Interviewer: How does a small helical binder grip a surface where greasy patches lie among charged side chains? That is the problem posed by this site on 7-cyano-7-deazaguanine synthase.

The target sequence: MSDLVLCSGGIDSATLAAQLSNVGETPELCFIDYGQPAAGGEFRSVCSIAKNLRMSVLRTHVAGLDVPDKGEITARNLMLITLALAMRPSARSIALGIHAGTGYRDCSLEFVDLIQKVLDFHRDGTCRLVAPFVDWSKADVLALAIVLDVPIELTHSCESGDEPCGSCRSCRDREVLLAG

The starting binder: QKTKLKKTESKVKKVLKEYYKEYGGSPSSSSSSDDDEEELAEKLLKNFEKKFEESEDQLLKQYRGN

The two are predicted to dock like this:
Amino acid sequence: MSDLVLCSGGIDSATLAAQLSNVGETPELCFIDYGQPAAGGEFRSVCSIAKNLRMSVLRTHVAGLDVPDKGEITARNLMLITLALAMRPSARSIALGIHAGTGYRDCSLEFVDLIQKVLDFHRDGTCRLVAPFVDWSKADVLALAIVLDVPIELTHSCESGDEPCGSCRSCRDREVLLAG
Amino acid sequence: QKTKLKKTESKVKKVLKEYYKEYGGSPSSSSSSDDDEEELAEKLLKNFEKKFEESEDQLLKQYRGN
């Protein structure tokens, strides 16, 4: 039985992994390269975060998607969850660091409830979709990152490429935490 | 866990205050005093402290199925 965290190497997923470590759990960090521009930087960060937390990394690649510059695609979280289950068919949990305030329909409690029904259809209630930040604001997630001493320097948050652009929301969130 | 929160309270409050300003949560009034901003920051901190104190038990319940 395995426990998975969908990990992009960003602050949200790193904070989720750190929270699980803090309560004594050691999930696998699941990274999916679907052609997003930042995939290289993201993977390097996932590996660094995993080393810091003494967790293993599970990686796969999806070819053939027409991925926009920011890496946003229709049904992204559904795809990621489905791939995680395919990589670990006996997974007892799949966790993701979605939170409120994004405007995305796949970052909501409604989405979590829908996907839980799909998982229950396939797994007879033996696979839990875990989204502990789903009703949290971005500020709450950032505050938790501070409390847990998440190594922000190891994270990759830029949506545009392998290096921080300094202008996207993710880069700004990272800058807020680094400024202290 | 409460010790970790207490050690970081000043930094947490600073980030909660900055996030609020950064993403446009400020009142629309033409003047805000430093005391009003500090009162907001304390309210944000108290709200987060409640979430944090409840969060580990809730996570473990979801994760382990208690």

Designer: It has to cover the nonpolar patches while giving nearby polar groups a partner or leaving them in water. All structures and outcomes here are model predictions, untested by experiment.

Interviewer: The first trial is K4E+L59K. Binder Lys4 hydrogen-bonds to target Asn22, and Leu59 rests on target Gln19, Leu20 and Pro132.

Designer: It is far inferior by the score, so the start remains the running best. Glu4 loses the hydrogen bond, and Lys59 keeps only Gln19. A charge probably suits that largely nonpolar patch poorly, though either mutation could be responsible.

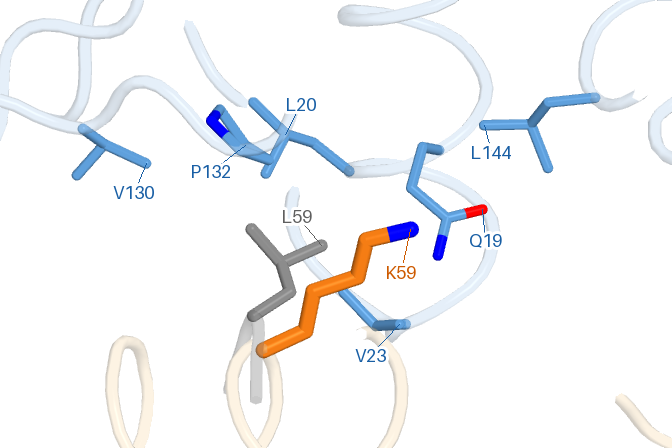
L59K near target Gln19, Leu20 and Pro132, with the old side chain gray, the new one orange and target residues blue. Each close-up shows one of several predicted models, with close polar atoms joined by dashes; the text follows the consensus of the predictions, so the two can differ.

Interviewer: What about L5V+S55W? Binder Leu5 grazes target Val147, and Ser55 lies against target Trp136.

Designer: By the score, that is inferior. Val5 meets Val147 and Trp55 adds target Gln19, Asn22, Val23 and Leu148, but binder Glu56 loses its hydrogen bond to Asn22. The bulky ring may disturb its neighbors.

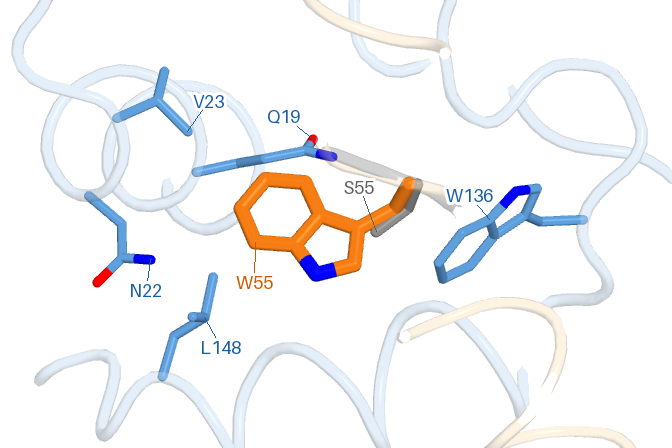
S55W with target Gln19, Asn22, Val23, Trp136 and Leu148.

Interviewer: Next is L16Y+R64E. Binder Leu16 covers target Ala139 and Ala143, while Arg64 forms a salt bridge with target Glu25.

Designer: This pair is superior by the score and becomes the running best. Tyr16 keeps both alanines and hydrogen-bonds to target Asp140, while Glu64 has no lasting contact. Tyrosine plausibly suits a nonpolar patch with an acidic edge, but its contribution isn't isolated.

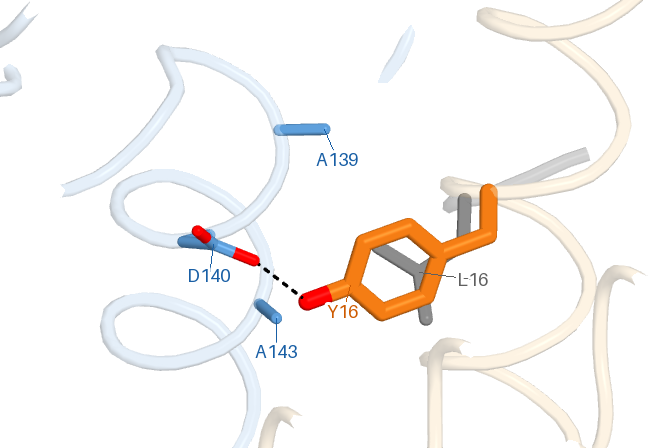
L16Y with target Ala139, Asp140 and Ala143.

Interviewer: And K11L+E22L+L59E? Binder Lys11 touches target Ile146, Glu22 pairs with target Arg172, and Leu59 sits on target Gln19, Leu20, Val23 and Pro132.

Designer: The result is far inferior by the score. Leu11 keeps Ile146, but Leu22 cannot form the salt bridge and Glu59 only brushes Val23. Both losses could matter.

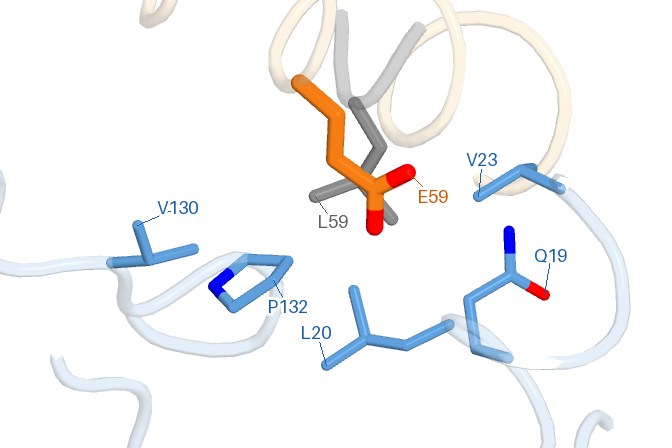
L59E with target Gln19, Leu20, Val23 and Pro132.

Interviewer: Now K4R+N66A. In the running best, binder Lys4 only skims target Asn22 and Val147, and Asn66 skims target Arg92.

Designer: The score is about level, so neither is kept. Arg4 hydrogen-bonds to Asn22 and Ala66 leans on Arg92, but these contacts near the binder's ends seem to add little.

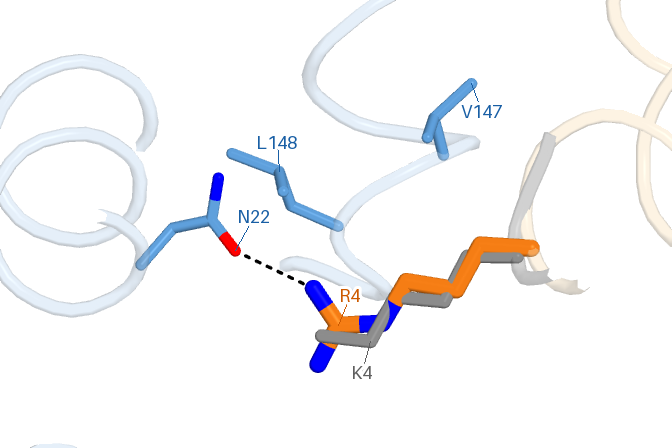
K4R with target Asn22, Val147 and Leu148.

Interviewer: Take Y16M+K51E+S55G. Binder Tyr16 covers the two alanines and bonds to target Asp140. Lys51 pairs with that aspartate, Ser55 bonds to target Gln19, and both touch target Trp136.

Designer: It comes out far inferior by the score, with no reliable placement of the binder and so no contacts to read. Removing both polar partners of Asp140 may hurt, and glycine tends to destabilize helices.

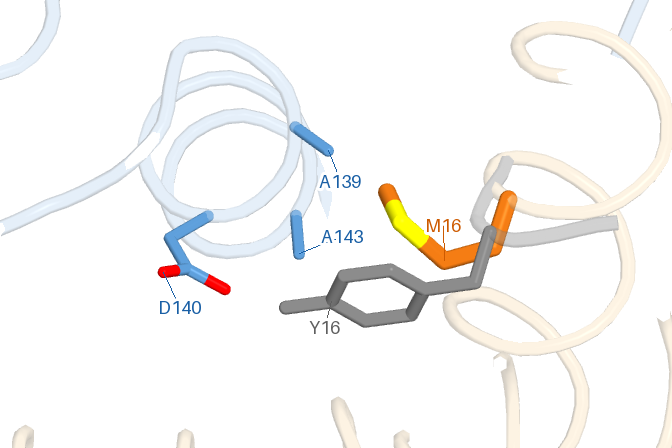
Y16M with target Ala139, Asp140 and Ala143.

Interviewer: What happens with V15F+F52Y+Q62F? Binder Val15 touches target Leu142 and Ile146, Phe52 touches target Leu144 and Val147, and Gln62 touches target Arg128.

Designer: The design is superior by the score, and all three join the running best. Phe15 extends to target Ala139, Ala143, Val176 and Leu177. Tyr52 keeps the same partners, and Phe62 adds target Ser93. Filling the hydrophobic space between target helices is a likely benefit, although the three share the credit.

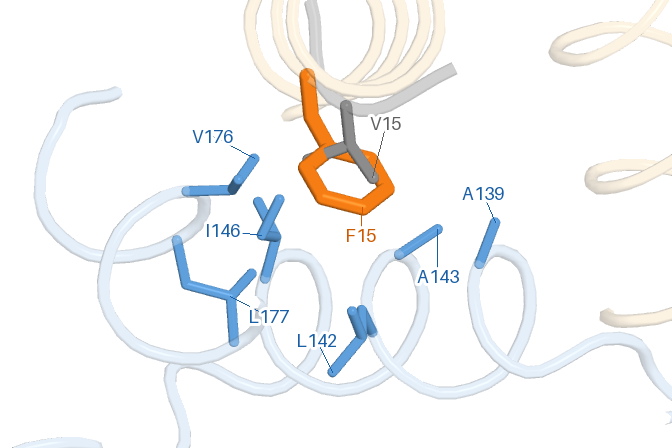
V15F with target Ala139, Leu142, Ala143, Ile146, Val176 and Leu177.

Interviewer: Then N47R+K51E+L59F. Binder Asn47 hardly reaches target Asp140, Lys51 pairs with it and touches target Trp136, and Leu59 occupies the patch around target Leu20.

Designer: By the score it is far inferior. The binder shifts, with Arg47 bridging target Asp135 and Asp140 and Phe59 moving to target Arg92 and Arg128. Glu51 lands near Asp135, so repulsion between like charges may contribute.

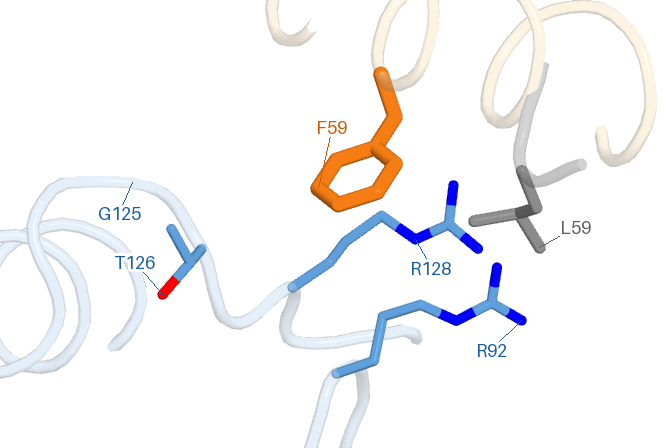
L59F near target Arg92 and Arg128, with the old binder laid onto the new pose.

Interviewer: How about V12L+F48H+L59E? Binder Val12 touches target Ile146, and Leu59 has its usual patch. Phe48 spans target Trp136, Asp140, Ala143, Leu144 and Val147.

Designer: That is far inferior by the score, and the model finds no convincing pose. My inference is that making two hydrophobic anchors polar removes too much packing.

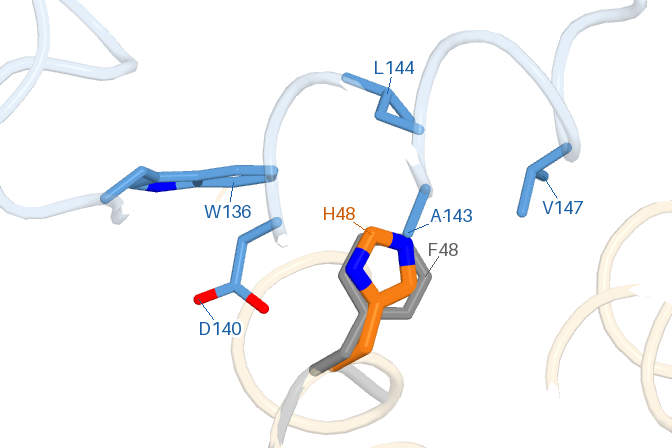
F48H with target Trp136, Asp140, Ala143, Leu144 and Val147.

Interviewer: Consider Q1P+E56T. Binder Gln1 has no stable contact, and Glu56 lightly touches target Gln19, Asn22 and Val23.

Designer: The score barely moves, and the running best stands. Pro1 grazes Asn22 and Thr56 hydrogen-bonds to Gln19, perhaps just replacing a bond to water.

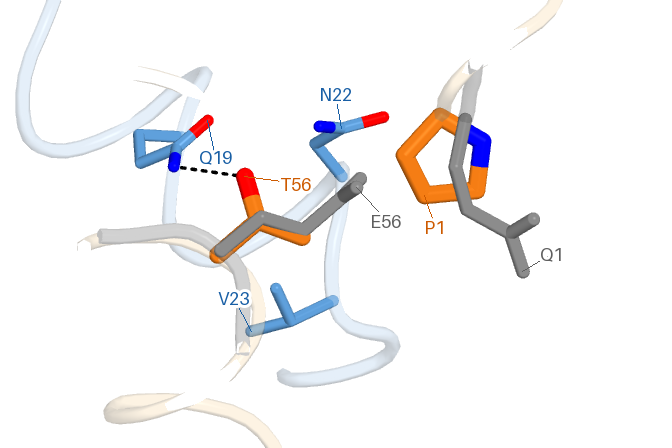
E56T and Q1P with target Gln19, Asn22 and Val23.

Interviewer: Next, Y16W+F48L+N66Q. Binder Tyr16 and Phe48 both touch target Asp140 and Ala143, among others, while Asn66 brushes target Met1 and Arg92.

Designer: This combination is far inferior by the score. Gln66 rests on Arg92, but Trp16 retains only Ala143, and Leu48 only target Trp136. Hydrophobicity alone appears insufficient here without the matching shape and hydrogen bond.

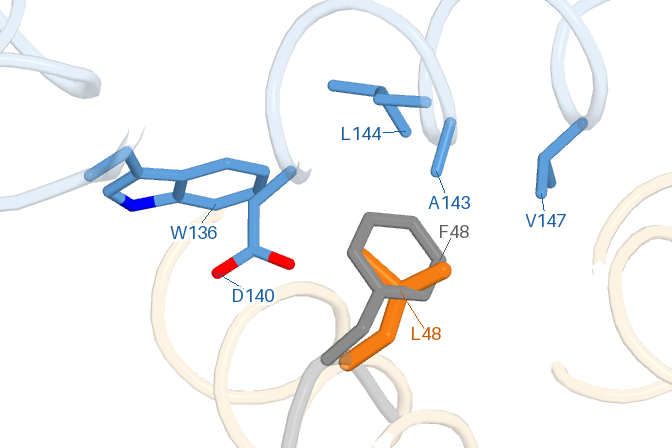
F48L with target Trp136, Asp140, Ala143, Leu144 and Val147.

Interviewer: And S55M+L59F? Binder Ser55 now just skims target Gln19, Pro132 and Trp136, and Leu59 covers target Gln19, Leu20, Val23 and Pro132.

Designer: They roughly tie with the running best and aren't kept. Met55 settles on those three residues plus target Phe133 and Leu144, while Phe59 keeps leucine's partners and adds target Val130. Phenylalanine can fit here, which suggests the earlier shift owed more to N47R or K51E.

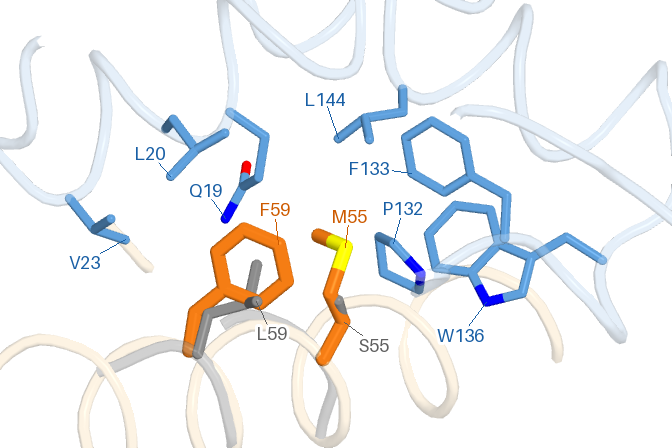
L59F and S55M with target Gln19, Leu20, Val23, Pro132, Phe133, Trp136 and Leu144.

Interviewer: What of F48N+S55M+E56S? Binder Phe48 fills the surface from target Trp136 to Val147, while Ser55 and Glu56 lightly touch target Gln19 and its surroundings.

Designer: The score rates it inferior. Met55 lies on Gln19, Pro132 and Trp136, and Ser56 bonds to Gln19, but Asn48 scarcely reaches the target. Since changes at 55 and 56 have been tolerated, losing the ring is the likeliest cause.

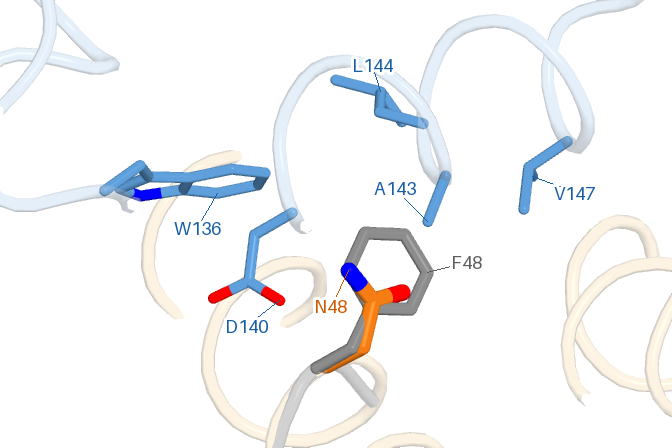
F48N with target Trp136, Asp140, Ala143, Leu144 and Val147.

Interviewer: Now K11R+S55M, with binder Lys11 against target Ile146 and Ser55 making the same light contacts.

Designer: It is about equal by the score, so nothing carries forward. Arg11 keeps Ile146, and Met55 again covers target Gln19, Pro132 and Trp136. The contacts don't explain why that extra packing brings no gain.

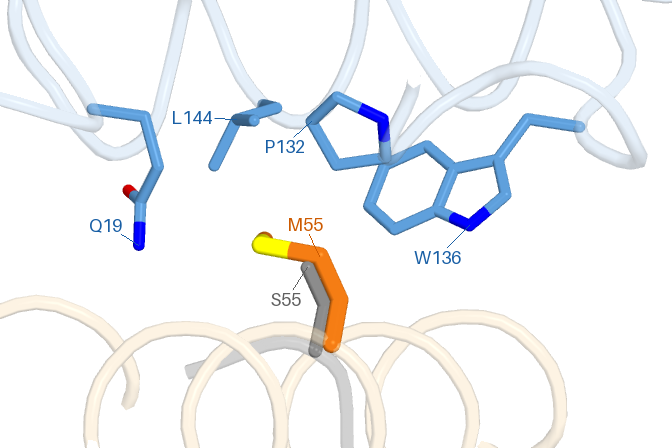
S55M with target Gln19, Pro132, Trp136 and Leu144.

Interviewer: Take F15L+Y19N+Y63P. Binder Phe15 fills its hydrophobic space. Tyr19 touches target Ala139, Leu142 and Val176 and bonds to Arg169. Tyr63 touches target Asp3, Leu20, Glu25 and Arg92 and bonds to Ser93.

Designer: The design is far inferior by the score. Leu15 keeps only target Leu142, Ala143 and Ile146, Asn19 grazes Val176, and Pro63 loses steady contact. Binder Phe62 also comes away, possibly because proline disrupts the helix. Any of the three could contribute.

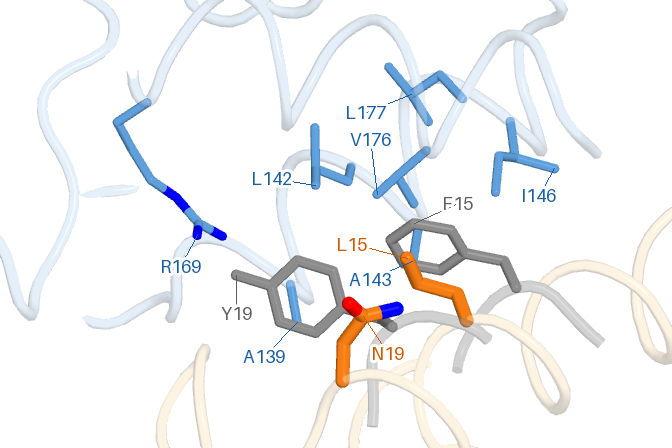
F15L and Y19N with target Ala139, Leu142, Ala143, Ile146, Arg169, Val176 and Leu177.

Interviewer: And V12I+Y23L? Binder Val12 touches target Ile146, while Tyr23 lies on target Arg169 and Arg172 and hydrogen-bonds to Asp173.

Designer: The score is essentially unchanged, and neither is adopted. Ile12 moves to target Val147, and Leu23 has no persistent contact. Tyr23's bonds may be dispensable, or Ile12 may compensate.

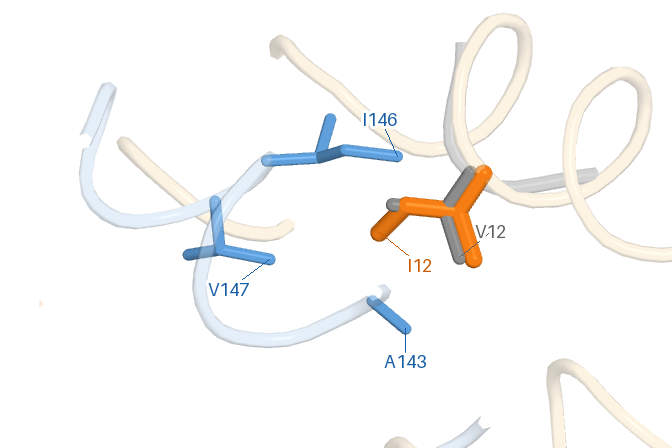
V12I with target Ala143, Ile146 and Val147.

Interviewer: Which design is best overall?

Designer: The one carrying L16Y+R64E and V15F+F52Y+Q62F. It is superior to the start by the score, with a confidently predicted interface.

Its sequence: QKTKLKKTESKVKKFYKEYYKEYGGSPSSSSSSDDDEEELAEKLLKNFEKKYEESEDQLLKFYEGN

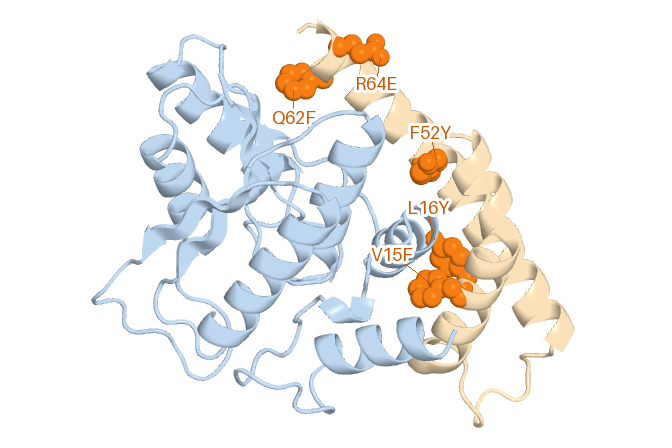
The final complex, with the target pale blue, the binder pale orange and side chains that differ from the start as orange spheres.

Interviewer: So what does this target want from a binder?

Designer: The predictions favor aromatic packing with matched polar edges, though every mutation was assessed in combination. On the binder's first helix, that means Phe15 among target Leu142, Ile146 and Val176, Tyr16 reaching target Asp140, and Tyr19 reaching target Arg169. On the second, it means Phe48 beside target Trp136, positive Lys51 by Asp140, and leucine or phenylalanine at 59 over target Leu20 and Pro132. Tyr52, Phe62 and Tyr63 extend that surface.

The predictions disfavor designs with a charge at binder position 59, an acid at 51, smaller or polar residues at 48, tryptophan or glycine at 55, or proline at 63. Extra contacts at the margins bring little predicted gain.